Scientist: This site sets greasy side chains and an open backbone edge among both acidic and basic residues, so a binder has to cover the one without offending the other. The target is a (2Fe-2S) ferredoxin domain-containing protein from Hyphomicrobiales, and the binder is a nanobody.

Target sequence: MTIMPNKSSLPIARPKRPPPVLICGKCLSKIDGGKKLKHALKAELKQAAAAHGSKRPKLVTTGCLGICPKRAVVTASAPTLGRGEYVLLEQRKELEEAVTALMNQS

Starting nanobody: EVQLVESGGRLVRTGGSLRLSCAASGDISRIFSMGWFRQAPGKEREVVAEIDTEDGYTWHADFVKGRFTISRDNAKNTVYLQMNSLKPEDTAVYYCAALVRDSGVVVSQHWGQGTQVTVSS

Backbone model:
Amino acid sequence: MTIMPNKSSLPIARPKRPPPVLICGKCLSKIDGGKKLKHALKAELKQAAAAHGSKRPKLVTTGCLGICPKRAVVTASAPTLGRGEYVLLEQRKELEEAVTALMNQS
Amino acid sequence: EVQLVESGGRLVRTGGSLRLSCAASGDISRIFSMGWFRQAPGKEREVVAEIDTEDGYTWHADFVKGRFTISRDNAKNTVYLQMNSLKPEDTAVYYCAALVRDSGVVVSQHWGQGTQVTVSS
């Protein structure tokens, strides 16, 4: 009886940047000031990344991420998606809480 | 856990009416939004209507404007979609969905299994 060959492995890239943060493009287009809110989120991500000694995650605009409440922008990250969770951003004053949630590895 | 069960989908003729129901059960206290979505063959899932379950605000997609109405029975944690003036292009699987507030800005989404609506010529 021959020994079965080991499972083949695919090449795996390990990028040095953190995974991207996703932001729903349709949510952005529905609200006044969506460009300003996106810019502010990018700035908050940069500040949080600098505090951790890392590069800012790229902010990637996507299509619909599921249910889209009228008054909020849906965002997500690799950790939140792994938990089946999303982050709602309605106002600039929520940015620090939102970035904390998006970067939470728990 | 939140569970959503849709009902009411069936075959109707063009111009007909239909009412869909979605009953929510389980850990429903943190639901703050519910909605109806649809997916026709070969198309992406699209939002039809949403209701804020805290203040009753409703929103309807332009393609159903004036024909479909979302509503809610607060006592039963049930939302409805009244569908009037149905057209063959309304044929799709209709899904109920709910947003649950987990903590602060963090939410999760819950989906029903879908109910088939077919509109014949």

Colleague: Every structure and binding effect we discuss is computed, not measured. Numbering runs sequentially along each chain, with no antibody scheme, and mutations are always in the binder.

Scientist: What does V105D do to affinity for the target?

Colleague: It sharply lowers predicted affinity. V105, in CDR3, rests against target V87, E94 and E97, while its backbone hydrogen-bonds to L88 and E97. With aspartate, the binder cannot be reliably placed. Putting a carboxylate beside those glutamates probably costs both repulsion and lost hydration.

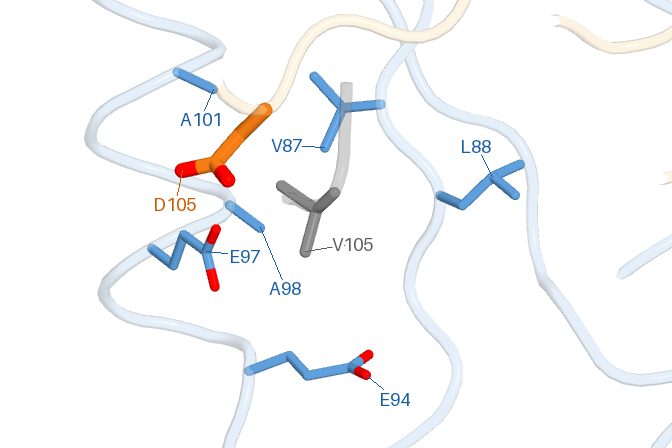
V105D is overlaid on the earlier pose, with the old side chain gray, the new one orange, and target residues including V87, E94 and E97 blue. Dashes in these pictures mark polar contacts in a single prediction; the description keeps to bonds found in a majority of the models.

Scientist: After G35A, how well does it bind?

Colleague: About as well as before, by prediction. Neither residue at this CDR1 position keeps a steady contact with the target. The starting design stays.

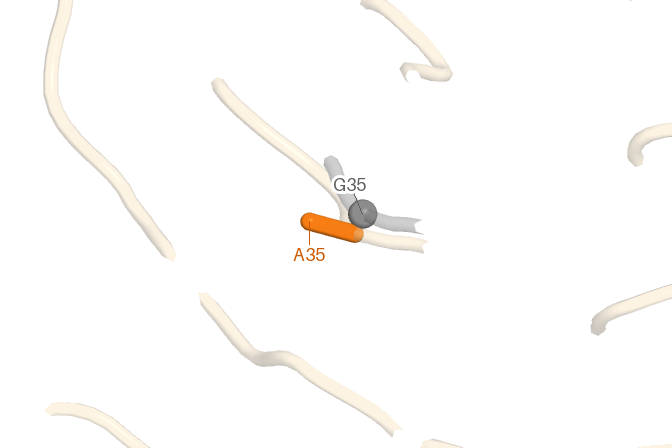
G35A is shown with no target residue near enough to draw.

Scientist: Explain briefly how V105E changes binding.

Colleague: It severely erodes modelled binding. Valine's fit against target V87, E94 and E97 gives way to an uncertain pose. Glutamate reaches farther than aspartate, but presumably brings the same unwelcome charge to an acidic spot.

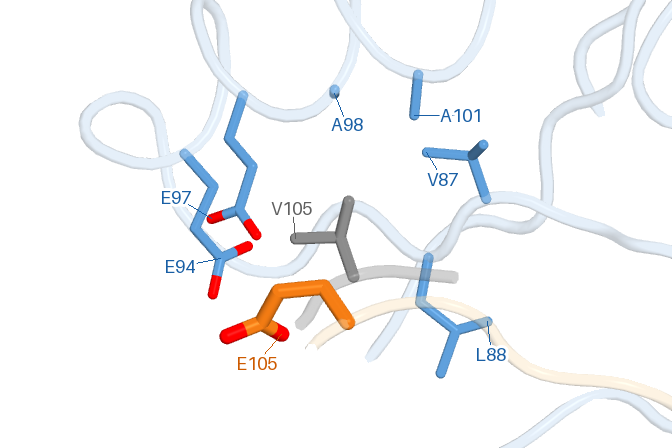
V105E is overlaid on the earlier pose beside target V87, L88, E94 and E97.

Scientist: What does D102R do to affinity?

Colleague: It raises predicted affinity, giving the best design so far. D102, in CDR3, sits near the like charge of target E85, whereas arginine just grazes that residue. Binder R101 also gains a salt bridge to target E90, and V105 reaches target A98. Relieved repulsion or those neighbouring contacts could be responsible.

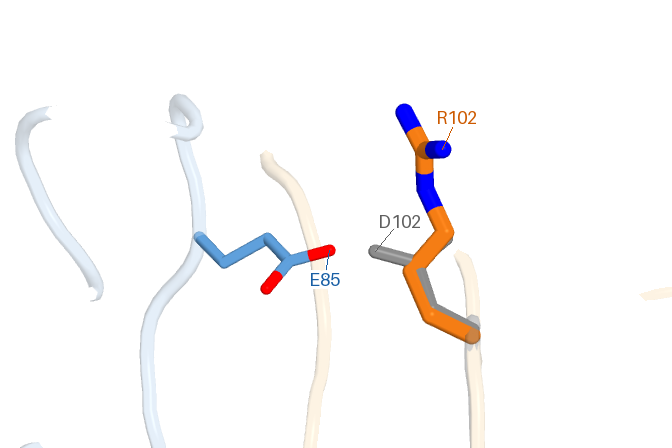
D102R is shown beside target E85.

Scientist: With R102 carried forward, how well does it bind after L99V?

Colleague: Less well, the prediction says. L99, in CDR3, spans target I67 and P69, but the shorter valine reaches only I67. Binder F37 and A97 also lose touch with I67. This nonpolar patch seems to need leucine's reach, so L99 stays.

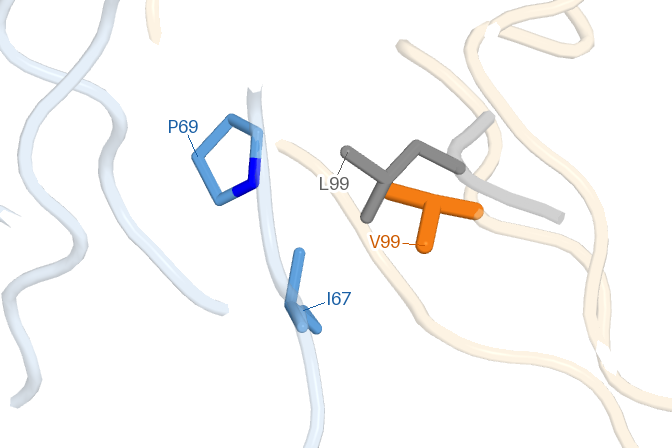
L99V is shown with target I67 and P69.

Scientist: How does V106I change binding?

Colleague: It leaves computed binding much as it is. This CDR3 residue still leans on target E85 and now reaches A101, while neighbouring V105 loses target A98. That may be an even trade, and valine is retained.

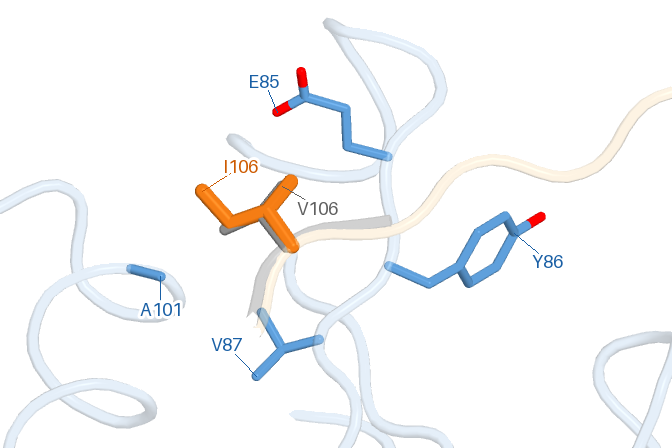
V106I is shown with target E85, Y86, V87 and A101.

Scientist: What does F32R do to affinity?

Colleague: It raises modelled affinity, and joins R102 in the best design so far. F32, in CDR1, lies against target L88. Arginine instead meets P69, hydrogen-bonds to the backbone of K70 and forms a salt bridge with E90, although binder V105 loses target A98. A long stem with a charged, hydrogen-donating tip appears to suit this mixed surface.

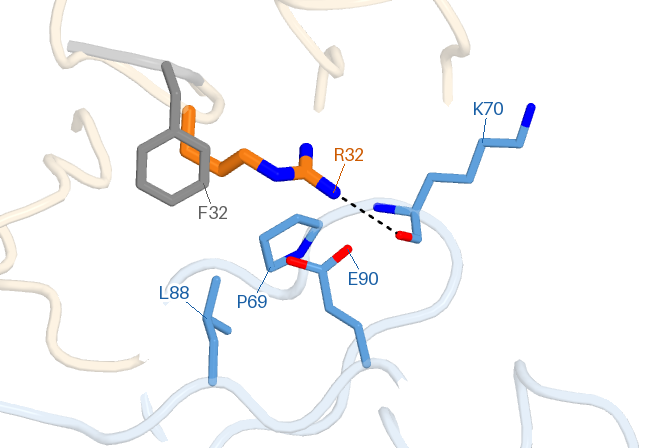
F32R is shown among target P69, K70, L88 and E90.

Scientist: And after R102D on that design, how well does it bind?

Colleague: It is predicted to bind about equally well. Arginine's glancing contact gives way to an acid near target E85 again. So repulsion there cannot be a fixed penalty, and the earlier benefit may depend on context, mattering less once R32 is present. R102 remains.

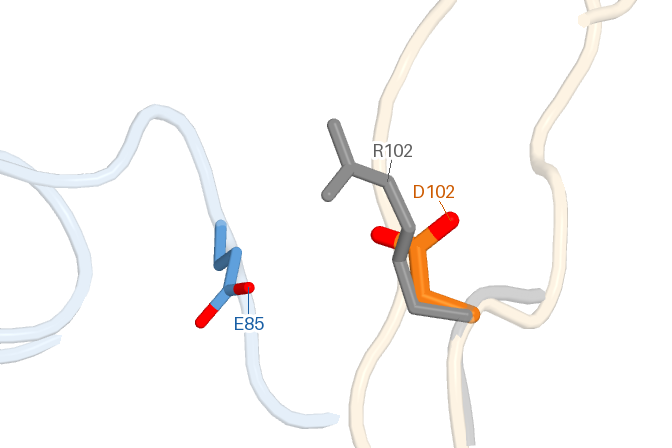
R102D is shown next to target E85.

Scientist: Tell me briefly how L99Y changes binding.

Colleague: Expected binding is essentially unchanged. Tyrosine keeps leucine's contacts with target I67, P69 and L88, adds V74 and Y86, and hydrogen-bonds to the I67 backbone. Binder V105 also regains target A98. The position evidently has room, but the contacts don't explain why these additions bring no gain. Leucine stays.

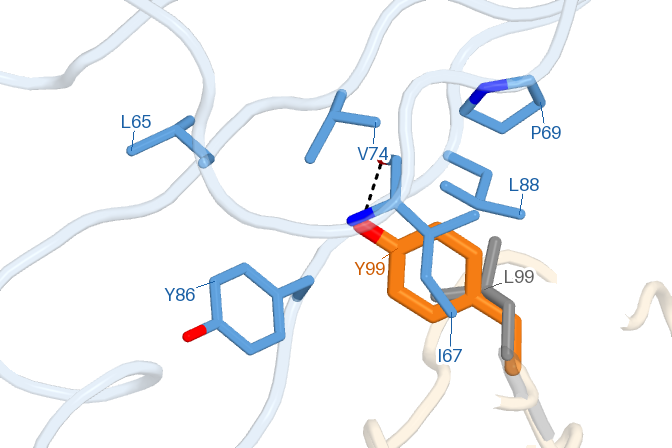
L99Y is shown with target I67, P69, V74, Y86 and L88.

Scientist: What does E50M do to affinity?

Colleague: It lowers predicted affinity. E50, in CDR2, touches target I67, forms a salt bridge with K30 and accepts a hydrogen bond from the C68 backbone. Methionine lies against I67 and C68 but makes neither polar interaction, and binder Q109 loses its bond to the target's L65 backbone. Nonpolar contact alone seems a poor replacement, so E50 is kept.

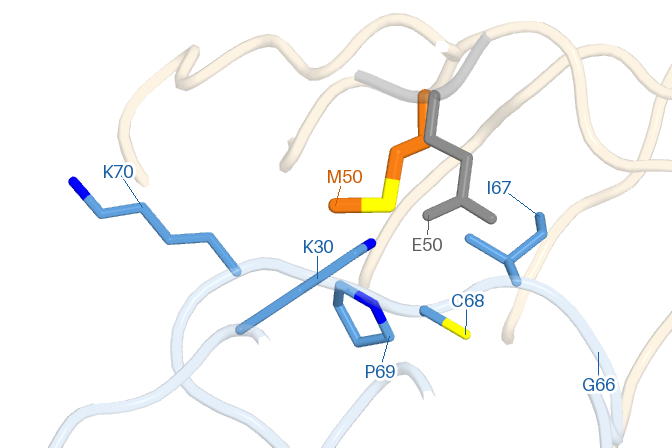
E50M is shown with target K30 and the loop from G66 to K70.

Scientist: After W59S, how well does the nanobody bind?

Colleague: About as well as before, in the model. W59, in CDR2, rests on target K26, whereas serine only brushes K30. Losing so large a ring with so little effect suggests that it contributes little in this design. The mutation is not carried forward.

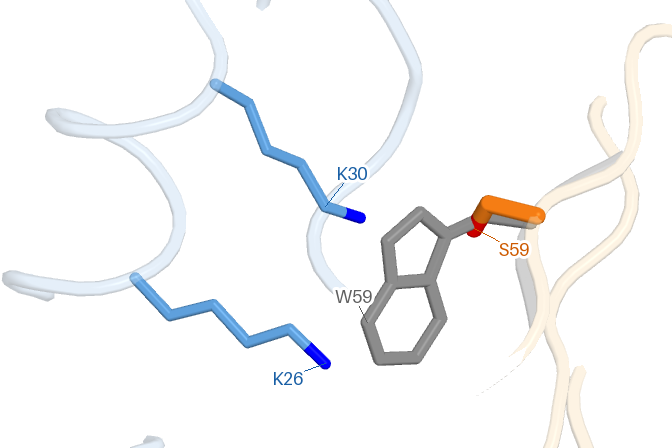
W59S is shown near target K26 and K30.

Scientist: Explain how R102K changes binding.

Colleague: It leaves predicted binding about where it is. Lysine settles against target E85 and forms a salt bridge, where arginine hardly makes contact. The cost of taking water from both charges may offset their attraction. Like the return to aspartate, this suggests that position 102 now matters little, and arginine stays.

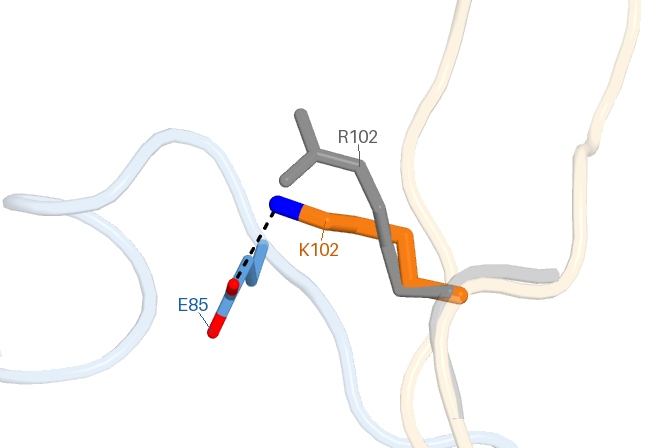
R102K is shown beside target E85.

Scientist: What does V105D do to affinity with R32 and R102 in place?

Colleague: It lowers computed affinity drastically. Valine still sits against target V87, E94 and E97, with backbone bonds to L88 and E97, and aspartate again leaves no dependable pose. The added arginines apparently cannot compensate for an acid here.

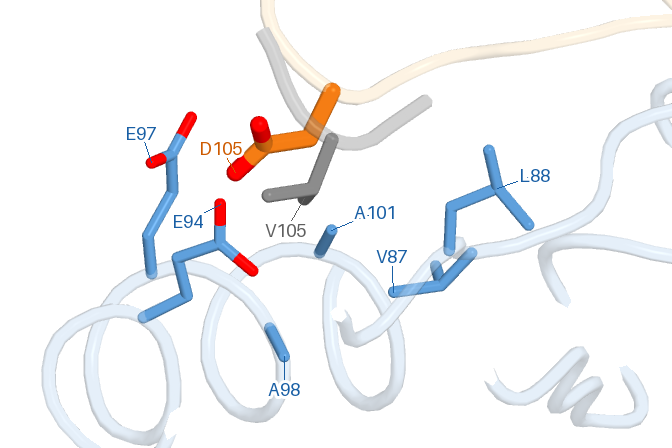
V105D is overlaid on the preceding design's pose near target V87, L88, E94 and E97.

Scientist: Keeping V105, how well does it bind after Q109M?

Colleague: Much the same, by prediction. Q109, in CDR3, hydrogen-bonds to the target's L65 backbone and touches Y86, while methionine lies against G66 and I67. Binder E50 gains a salt bridge to target K26, but A97 and L99 lose target I67. The changes may cancel, and glutamine remains.

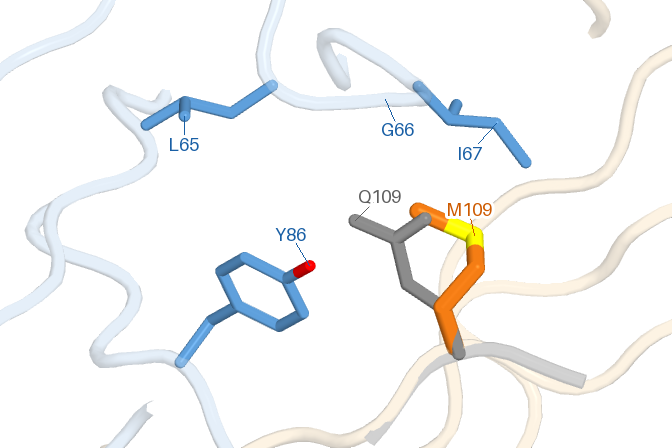
Q109M is shown with target L65, G66, I67 and Y86.

Scientist: Briefly, how does D52I change binding?

Colleague: It boosts predicted binding, so I52 enters the best design so far. Both residues at this CDR2 position touch target K70. Binder R32 gains target L88 and E50 gains P69. Meanwhile, binder F37 leaves target I67, Y57 leaves K70, and E50 loses its bond to C68. Isoleucine may suit the lysine's hydrocarbon stem better than an aspartate that forms no salt bridge, though so many shifts leave the cause uncertain.

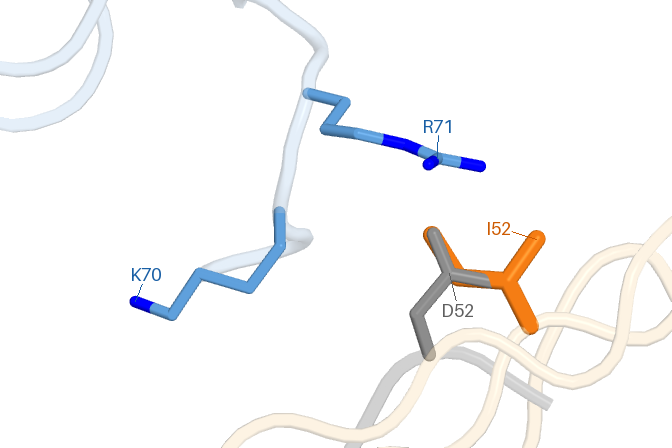
D52I is shown beside target K70 and R71.

Scientist: What does R32F do to affinity in that design?

Colleague: It lowers modelled affinity. Phenylalanine touches target L88 and E90, but cannot supply arginine's salt bridge to E90 or its hydrogen bond to the K70 backbone. Binder L99 also loses target L88. Binder F37 and A97 regain target I67, and Q109 its bond to L65, yet these seem insufficient. This round supports the value of arginine's polar contacts, and R32 stays.

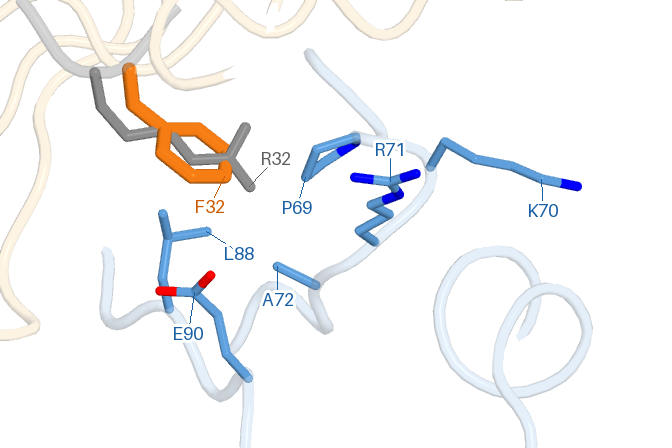
R32F is shown with target P69, K70, R71, A72, L88 and E90.

Scientist: Which design ranks highest overall?

Colleague: The one carrying F32R/D52I/D102R, which is predicted to bind far better than the start and has a confidently modelled interface.

Its sequence: EVQLVESGGRLVRTGGSLRLSCAASGDISRIRSMGWFRQAPGKEREVVAEIITEDGYTWHADFVKGRFTISRDNAKNTVYLQMNSLKPEDTAVYYCAALVRRSGVVVSQHWGQGTQVTVSS

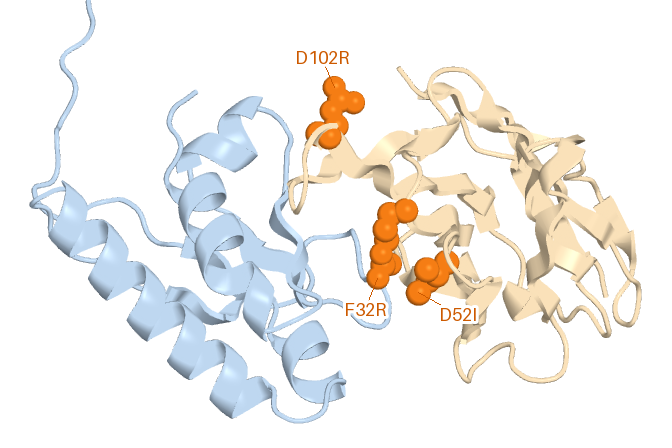
The whole final complex shows the target in pale blue, the binder in pale orange, and the side chains of F32R/D52I/D102R as orange spheres.

Scientist: So what does this target want from a binder?

Colleague: The predictions favor a CDR3 that pairs with the target's strand, with binder V105 and V107 making backbone hydrogen bonds to target L88 and Y86. Valine suits 105, beside target E94 and E97. Binder position 99 needs enough reach to cover target I67 and P69, which leucine and tyrosine both provide.

Around that core, they favor arginine at binder 32 to link target E90 with the K70 backbone, and nonpolar isoleucine at 52 against K70. Glutamate at 50 offers a hydrogen bond to the target's loop backbone, at K70 in the final model. Arginine at 102 helps in the starting context, but lysine and aspartate do about as well once R32 is present. Binder positions 35, 59, 106 and 109 tolerate the mutations tried.

Above all, the predictions argue against an acid at 105. They also disfavor shortening 99 to valine, and trading the polar contacts at 32 and 50 for phenylalanine and methionine.